# Recognition of PncC by a helical minibinder

The starting design is a 69-residue, three-helix minibinder directed at the bacterial nicotinamide-nucleotide amidohydrolase PncC.

Target sequence: MWKNIYTLSVAESCTGGLVQKLITDIPGSSNSFLGGVIAYSNALKKNLLNVSDTVLETEGAVSETCALQMAEGIKSLTKSTCSISITGIAGPDGGTAEKPVGTVCFGFIAAEKYWSKKQFFTGDREIIRIKAADFAILSLIQHLQGRNDN

Starting binder sequence: MEEEIMTLEELEKILEKFMKKDPEFREKYEKLKKEAEKRGYTEYDWHMVAVLILLFLLYVAAEEEEEEQ

Computed backbone of the complex, before any changes:
């Protein structure tokens, strides 16, 4: 019997709600998925998710540190046990030499464990956003599956 | 040089494991697959499978934590 003890929240930026849409496409997802936000501006990252001004000013919104703060923020806001955050540059504009188009950072929290990833995806804007959504979902699966394969 | 986090073949293997292990998972998966086929969501087939596996793993992880306490 499916019971909802571990819960999930999501904070998206460049993916525009795609991760949350994919989750909510599954009937019954509300047993585990509590919801989330689309923090598409730095102001919303600060005001909704408590991302620090220092991180935004020094490392920028597309950084592993910002992604971790976004994941911490949405977990705290929703009282979930797990969270995923995504922040990146889907293009076609907005890239730099240091952070080219396709650079996406992820934050993850699963109970007491938190980690981050930085990835580079190729493709146009739609392809980059889809690849980022897939990576976010599969990364949490990989973590949780490793816990259960003891 | 990072490995790909998970391949479609690995995801299929996880799916088959859960289909055998848990009748409730199997029932939910078959219902979702039938709904997706009616809607023509072929581009989302693997997203549907991945999300269903994620939701199931969230459930199983919680059960293991309870047993350890």
């Amino acid at each position: 019997m499916w019971k909802n003890i571990y819960t999930l929240s999501v904070a998206e930026s460049c993916t525009g709600g795609l991760v949350q849409k994919l989750i909510t496409d599954i009937p019954g997802s509300s047993n585990s998925f509590l919801g989330g936000v689309i923090a598409y501006s730095n102001a919303l990252k600060k005001n909704l998710l408590n991302v620090s001004d220092t991180v935004l000013e020094t490392e920028g919104a597309v950084s592993e540190t910002c992604a971790l703060q976004m994941a911490e923020g949405i977990k705290s806001l929703t009282k979930s046990t797990c969270s995923i955050s995504i922040t990146g540059i889907a293009g076609p504009d907005g890239g730099t030499a240091e952070k080219p188009v396709g650079t996406v950072c992820f934050g993850f929290i699963a109970a007491e464990k938190y980690w981050s990833k930085k990835q580079f995806f190729t493709g146009d804007r739609e392809i980059i956003r889809i690849k980022a959504a897939d990576f976010a979902i599969l990364s949490l699966i990989q973590h949780l599956q490793g816990r259960n394969d003891n | 040089m990072e490995e790909e986090i998970m391949t479609l073949e690995e995801l299929e293997k996880i799916l088959e494991k859960f289909m055998k292990k848990d009748p409730e998972f199997r029932e939910k998966y078959e219902k979702l697959k039938k709904e997706a086929e009616k809607r023509g969501y072929t581009e989302y087939d693997w997203h549907m499978v991945a999300v269903l596996i994620l939701l199931f793993l969230l459930y199983v992880a919680a059960e293991e934590e309870e047993e350890e306490q």

The binder's third helix supplies most of the interface. Its V51, L54, L55, L57 and L58 cover a largely hydrophobic surface that includes target L22, I26, L140, I141 and L144. At either end, binder H47 hydrogen-bonds to target D134 and binder E65 to target Y6. The N-terminal loop and first helix lie along target F135 to Q145, while the second helix meets target W2, I26 and P27.

All structures and effects described here are computed, and none comes from a binding measurement.

## E4G + I5P

This pair is predicted to be beneficial. In the binder's N-terminal loop, P5 keeps the isoleucine's contacts with target F135 and L138, and adds S139 and a backbone hydrogen bond to Q142. Binder G4 grazes target F135, whereas the glutamate had no stable partner. Proline may hold the backbone in a suitable shape, although the two effects cannot be separated. The variant becomes the current lead.

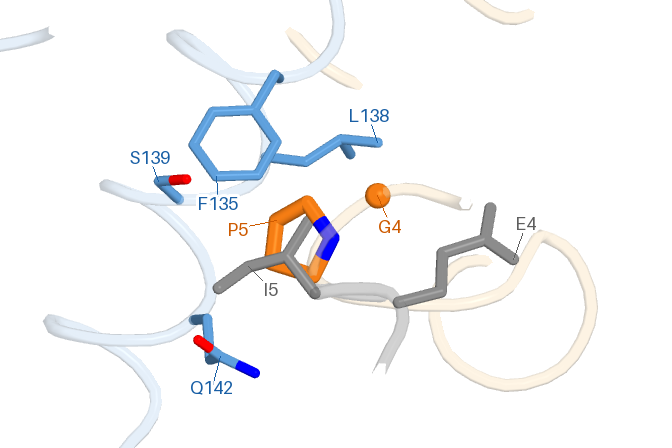
I5P and E4G beside target F135, L138, S139 and Q142, with old side chains gray, new ones orange and target residues blue. Only one of the repeated predictions is pictured each time, with dashes for its possible hydrogen bonds; the discussion ignores those that don't recur across predictions.

## L32K + H47Y

Computed binding goes down sharply. Binder Y47 reaches target I130 but lacks the histidine's hydrogen bond to D134. In the second helix, K32 gives up the leucine's packing against target I26 and only skims P27. Either the lost polar bond or the lost hydrophobic cover could be responsible.

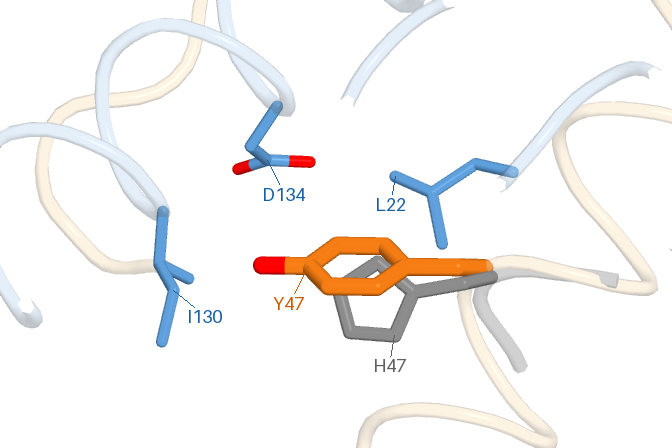
H47Y with target L22, I130 and D134.

## V51L + E66H

The calculation disfavors this variant. Binder L51 retains target L22, I23 and I26 and adds I137, while binder H66 replaces a salt bridge to target K3 with simple packing. The larger leucine may crowd the middle of the interface, or the missing charge pair may outweigh its added reach.

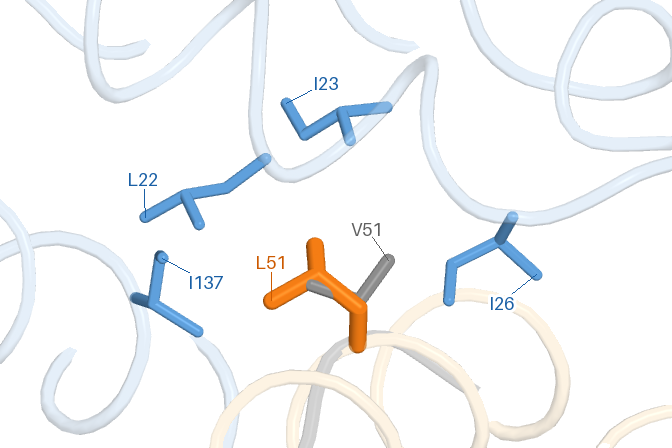
V51L among target L22, I23, I26 and I137.

## D22N + L55I

Predicted binding is greatly reduced. Binder I55 meets target I26 and S29 just as leucine does, and binder N22 loses only a marginal contact with target W2. These local changes explain little. Farther away, binder P5 lets go of target F135, S139 and its bond to Q142, suggesting a shift in how the binder sits.

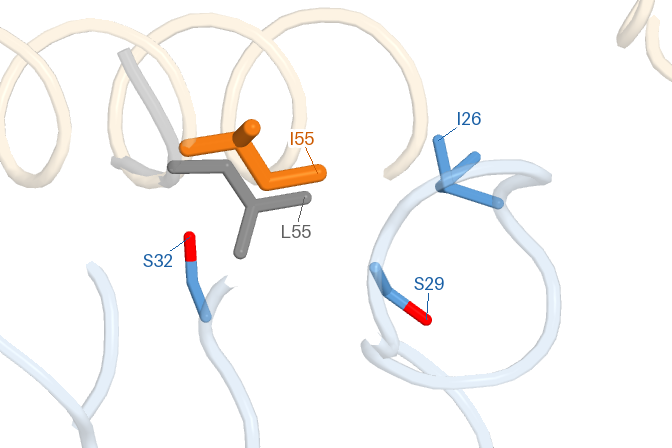
L55I near target I26, S29 and S32.

## I14M + A50P

These substitutions are predicted to be deleterious. Binder M14 keeps target Q145 and gains I141. Binder P50 rests on target L138, where alanine lightly touched I137, L138 and I141. Proline cannot donate a backbone hydrogen bond, so it may strain the third helix in a way the contacts do not reveal.

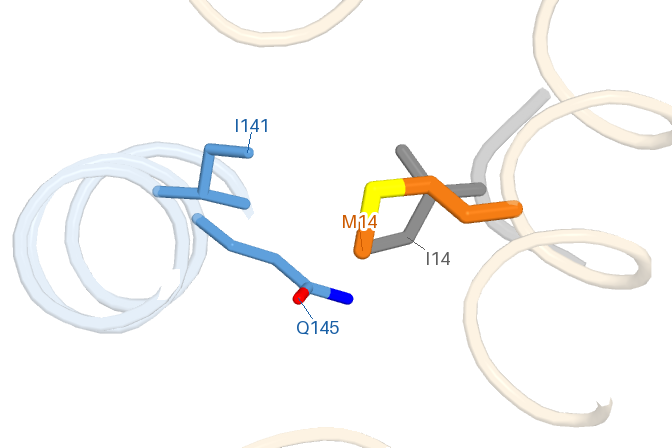
I14M with target I141 and Q145.

## G4I + L58F

Computed binding goes down. Binder F58 extends to target T7, C82 and L140 but forfeits the leucine's backbone-to-backbone hydrogen bond with Y6. Binder I4 finds no lasting partner, and the second helix loses contacts with target W2. The ring may be too bulky for this site, though removing the flexible glycine could also matter.

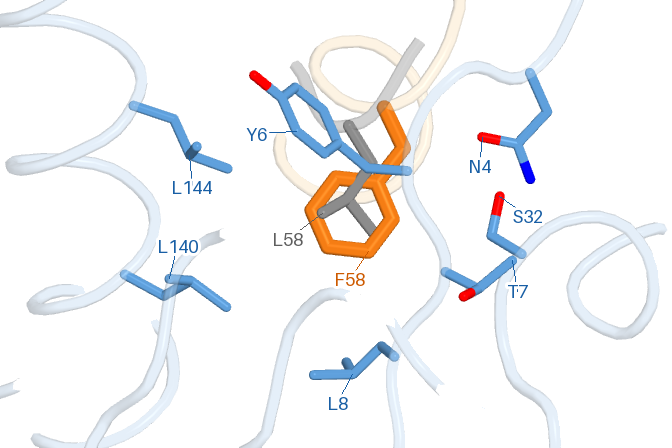
L58F amid target Y6, T7, L8, S32, L140 and L144.

## L11I + L32M

This combination is disfavored by the calculation. Binder I11 preserves the contact with target L138, but binder M32 only brushes target I26 and P27, and the loop's hydrogen bond to target Q142 disappears. As with lysine at position 32, poorer coverage of I26 is a plausible cost.

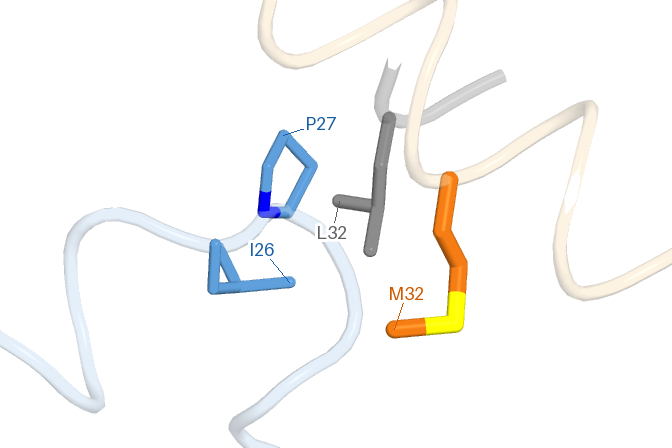
L32M near target I26 and P27, with the old binder superimposed on the new pose.

## I14L + H47R

Predicted binding is improved. Binder R47 forms a salt bridge with target D134 in place of the histidine's hydrogen bond, and lies against I130 as well as L22. Arginine appears well matched to an acid flanked by hydrophobic residues, since it carries a positive charge on a long aliphatic stem. Binder L14 keeps target Q145 and may also contribute. Both substitutions enter the current lead.

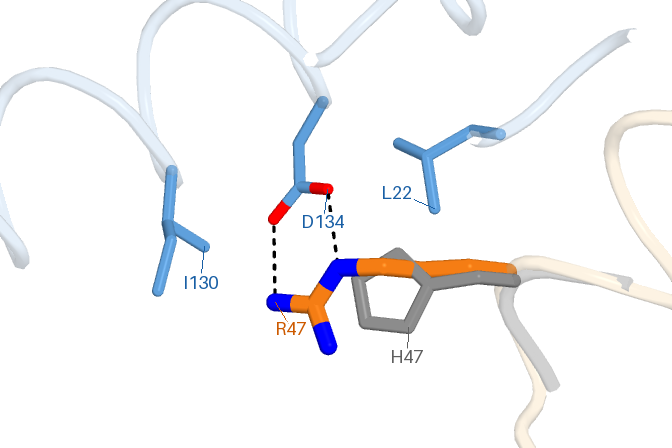
H47R with target L22, I130 and D134.

## R47L + E66R

The variant is predicted to be deleterious. Binder L47 still touches target L22 and D134 but cannot pair with the carboxylate. Binder R66 loses the glutamate's hydrogen bond to target N4 and makes only a glancing contact with target I5. The result fits a role for the salt bridge without isolating it.

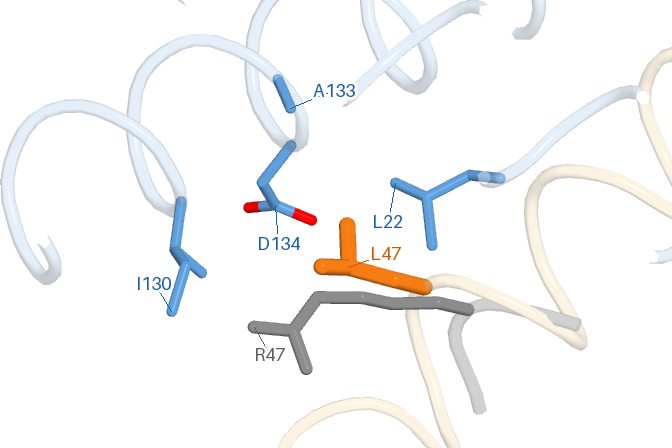
R47L near target L22, I130, A133 and D134.

## D22P + A61L

Predicted binding is reduced. Binder L61 reaches beyond target Y6 to L144 and N148. However, binder P22 has no persistent contact, and its neighbors E24 and F25 release target M1 and W2, respectively. Proline may reshape the loop leading into the second helix, offsetting any gain from the leucine.

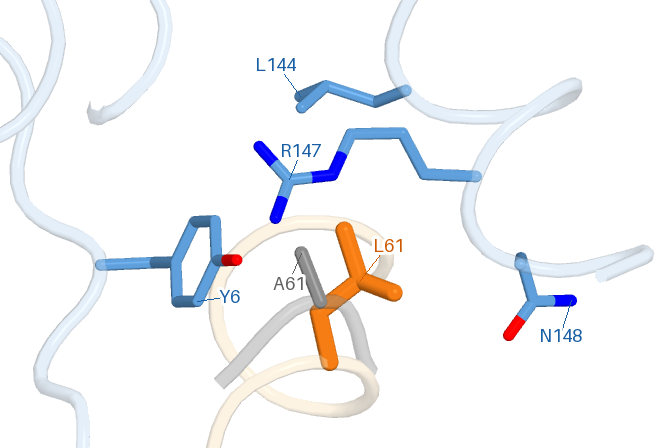
A61L with target Y6, L144, R147 and N148.

## L11I + E65F

Computed binding goes up. Binder F65 sacrifices the glutamate's hydrogen bond to target Y6 but remains against that residue, offering an aromatic partner to the tyrosine ring. Binder I11 meets target L138 as before. Because L11I also occurs in a disfavored pair, E65F seems the likelier contributor, although it is not tested alone. Both are carried forward in the current lead.

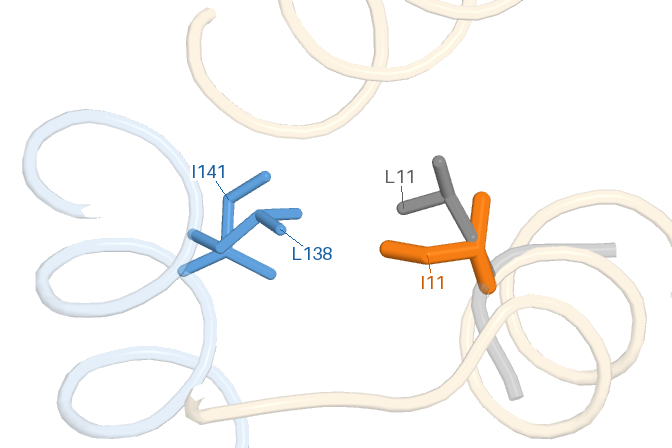
L11I beside target L138 and I141.

## M6P + A61V

The calculation strongly disfavors this pair. Binder P6 exchanges target I141 for L138, and the adjacent P5 loses its backbone hydrogen bond to target Q142. Binder V61 gains no partner beyond target Y6. Consecutive prolines may overconstrain the loop, and β-branched valine is less suited to a helix than alanine.

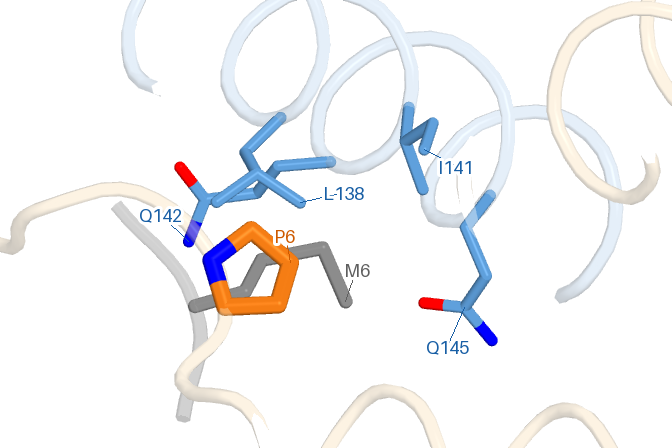
M6P with target L138, I141, Q142 and Q145.

## L14V + E64D

A large reduction in binding is predicted. Binder V14 still meets target Q145, binder D64 loses faint contacts with target R147 and N148, and binder F65 parts from target Y6. The direct changes seem small for such an effect. Both new residues are poorer helix formers, which may account for some of it.

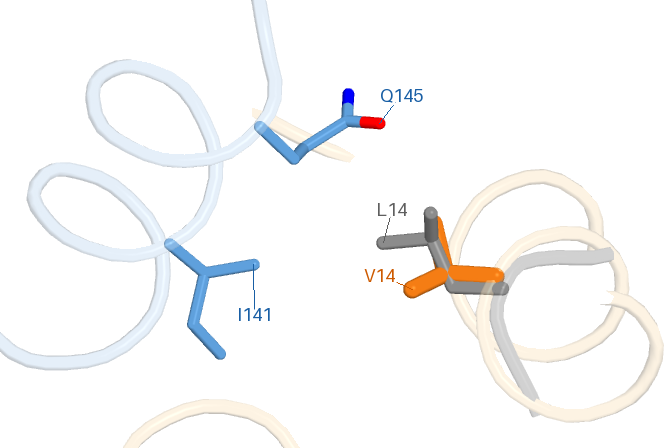
L14V near target I141 and Q145.

## Y59F + F65E

Computed binding falls. Binder E65 recovers its hydrogen bond to target Y6, and binder F59 keeps target W2 and K3. Meanwhile, binder D22 and E24 lose hydrogen bonds to target W2 and M1, respectively. The reversal at position 65 supports a preference for phenylalanine, although removal of the hydroxyl at 59 could share the cost.

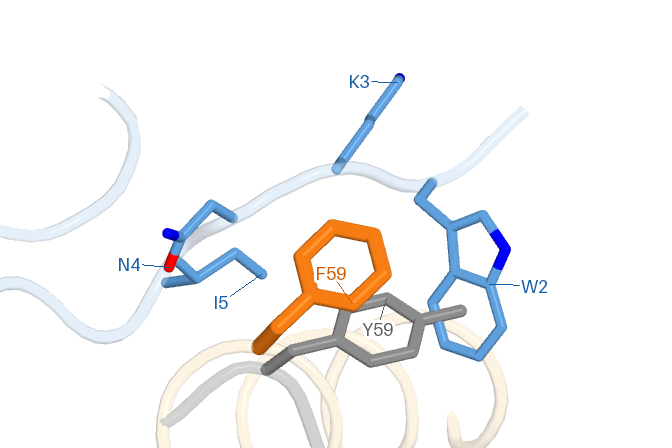
Y59F alongside target W2, K3, N4 and I5.

## F18L + L57K

This variant is predicted to be strongly deleterious. Binder K57 hydrogen-bonds to target Q145, but both it and binder I53 lose target I141. Binder L18 gives up a slight contact with target N148. Placing a charge against this hydrophobic stretch probably carries a desolvation cost that the new bond cannot repay.

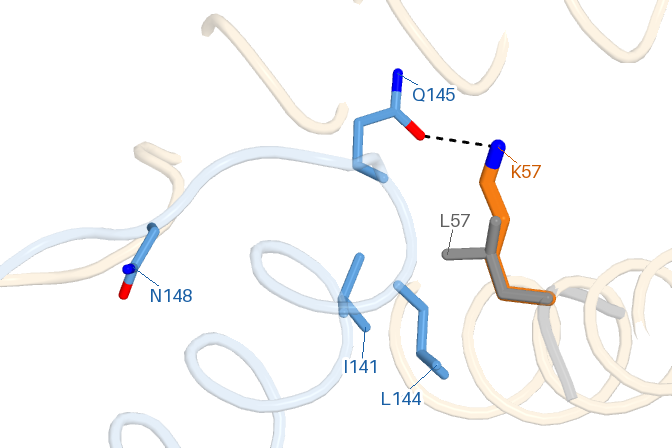
L57K with target I141, L144, Q145 and N148.

## K17V + F18I

The pair is disfavored by the calculation. Binder V17 and I18 no longer reach the target's edge around N148 and D149, and binder I53 separates from target I141. Since the original edge contacts are weak, adjacent β-branched residues may act mainly by unsettling the first helix.

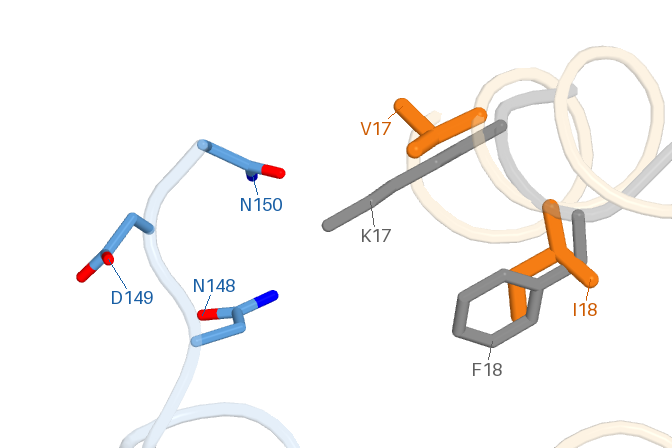
K17V and F18I near target N148, D149 and N150.

## L57I + L58F

Predicted binding is much reduced. Binder I57 retains target L144 but loses I141 and Q145, while binder F58 adds target S32 and C82. Both replacements tried at position 57 lose I141, suggesting that leucine's shape matters as well as its hydrophobicity. Once again, wider contacts from F58 accompany a poorer prediction.

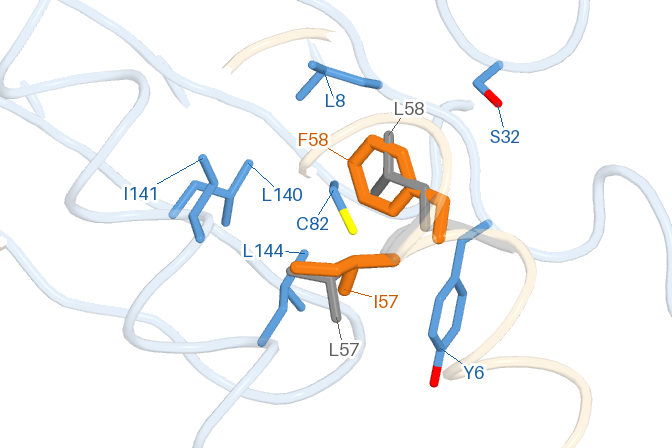
L58F and L57I among target Y6, L8, S32, C82, L140, I141 and L144.

## The resulting design

The best design carries E4G + I5P + L11I + I14L + H47R + E65F. Its predicted binding is greatly improved over the start, and its interface is modelled with confidence.

Final binder sequence: MEEGPMTLEEIEKLLEKFMKKDPEFREKYEKLKKEAEKRGYTEYDWRMVAVLILLFLLYVAAEEFEEEQ

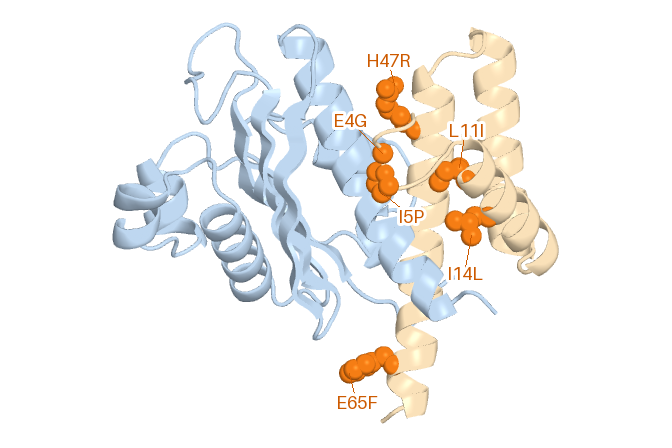
The final complex, with the target pale blue, the binder pale orange and side chains that differ from the start as orange spheres.

## What PncC asks of a binder

The predictions favor an aliphatic face on the third helix: valine at 51 and leucines at 54, 55, 57 and 58, covering target L22, I26, I141 and L144. Leucine at binder position 32 adds cover for target I26. At the ends of this face, the favored design pairs binder R47 with target D134 and sets aromatic F65 against target Y6. A glycine and proline at binder positions 4 and 5 accompany a backbone hydrogen bond to target Q142, with binder M6, I11 and L14 lining the same target helix.

Because the substitutions come in pairs, individual preferences remain inferences. The predictions argue against extra bulk at binder positions 51, 58 and 61, positive charge at 32 or 57, and a residue at 47 that makes no polar bond to target D134. They also disfavor variants with proline at 6, 22 or 50, and most that introduce β-branching into a helix. Additional contacts alone are a poor guide to computed binding.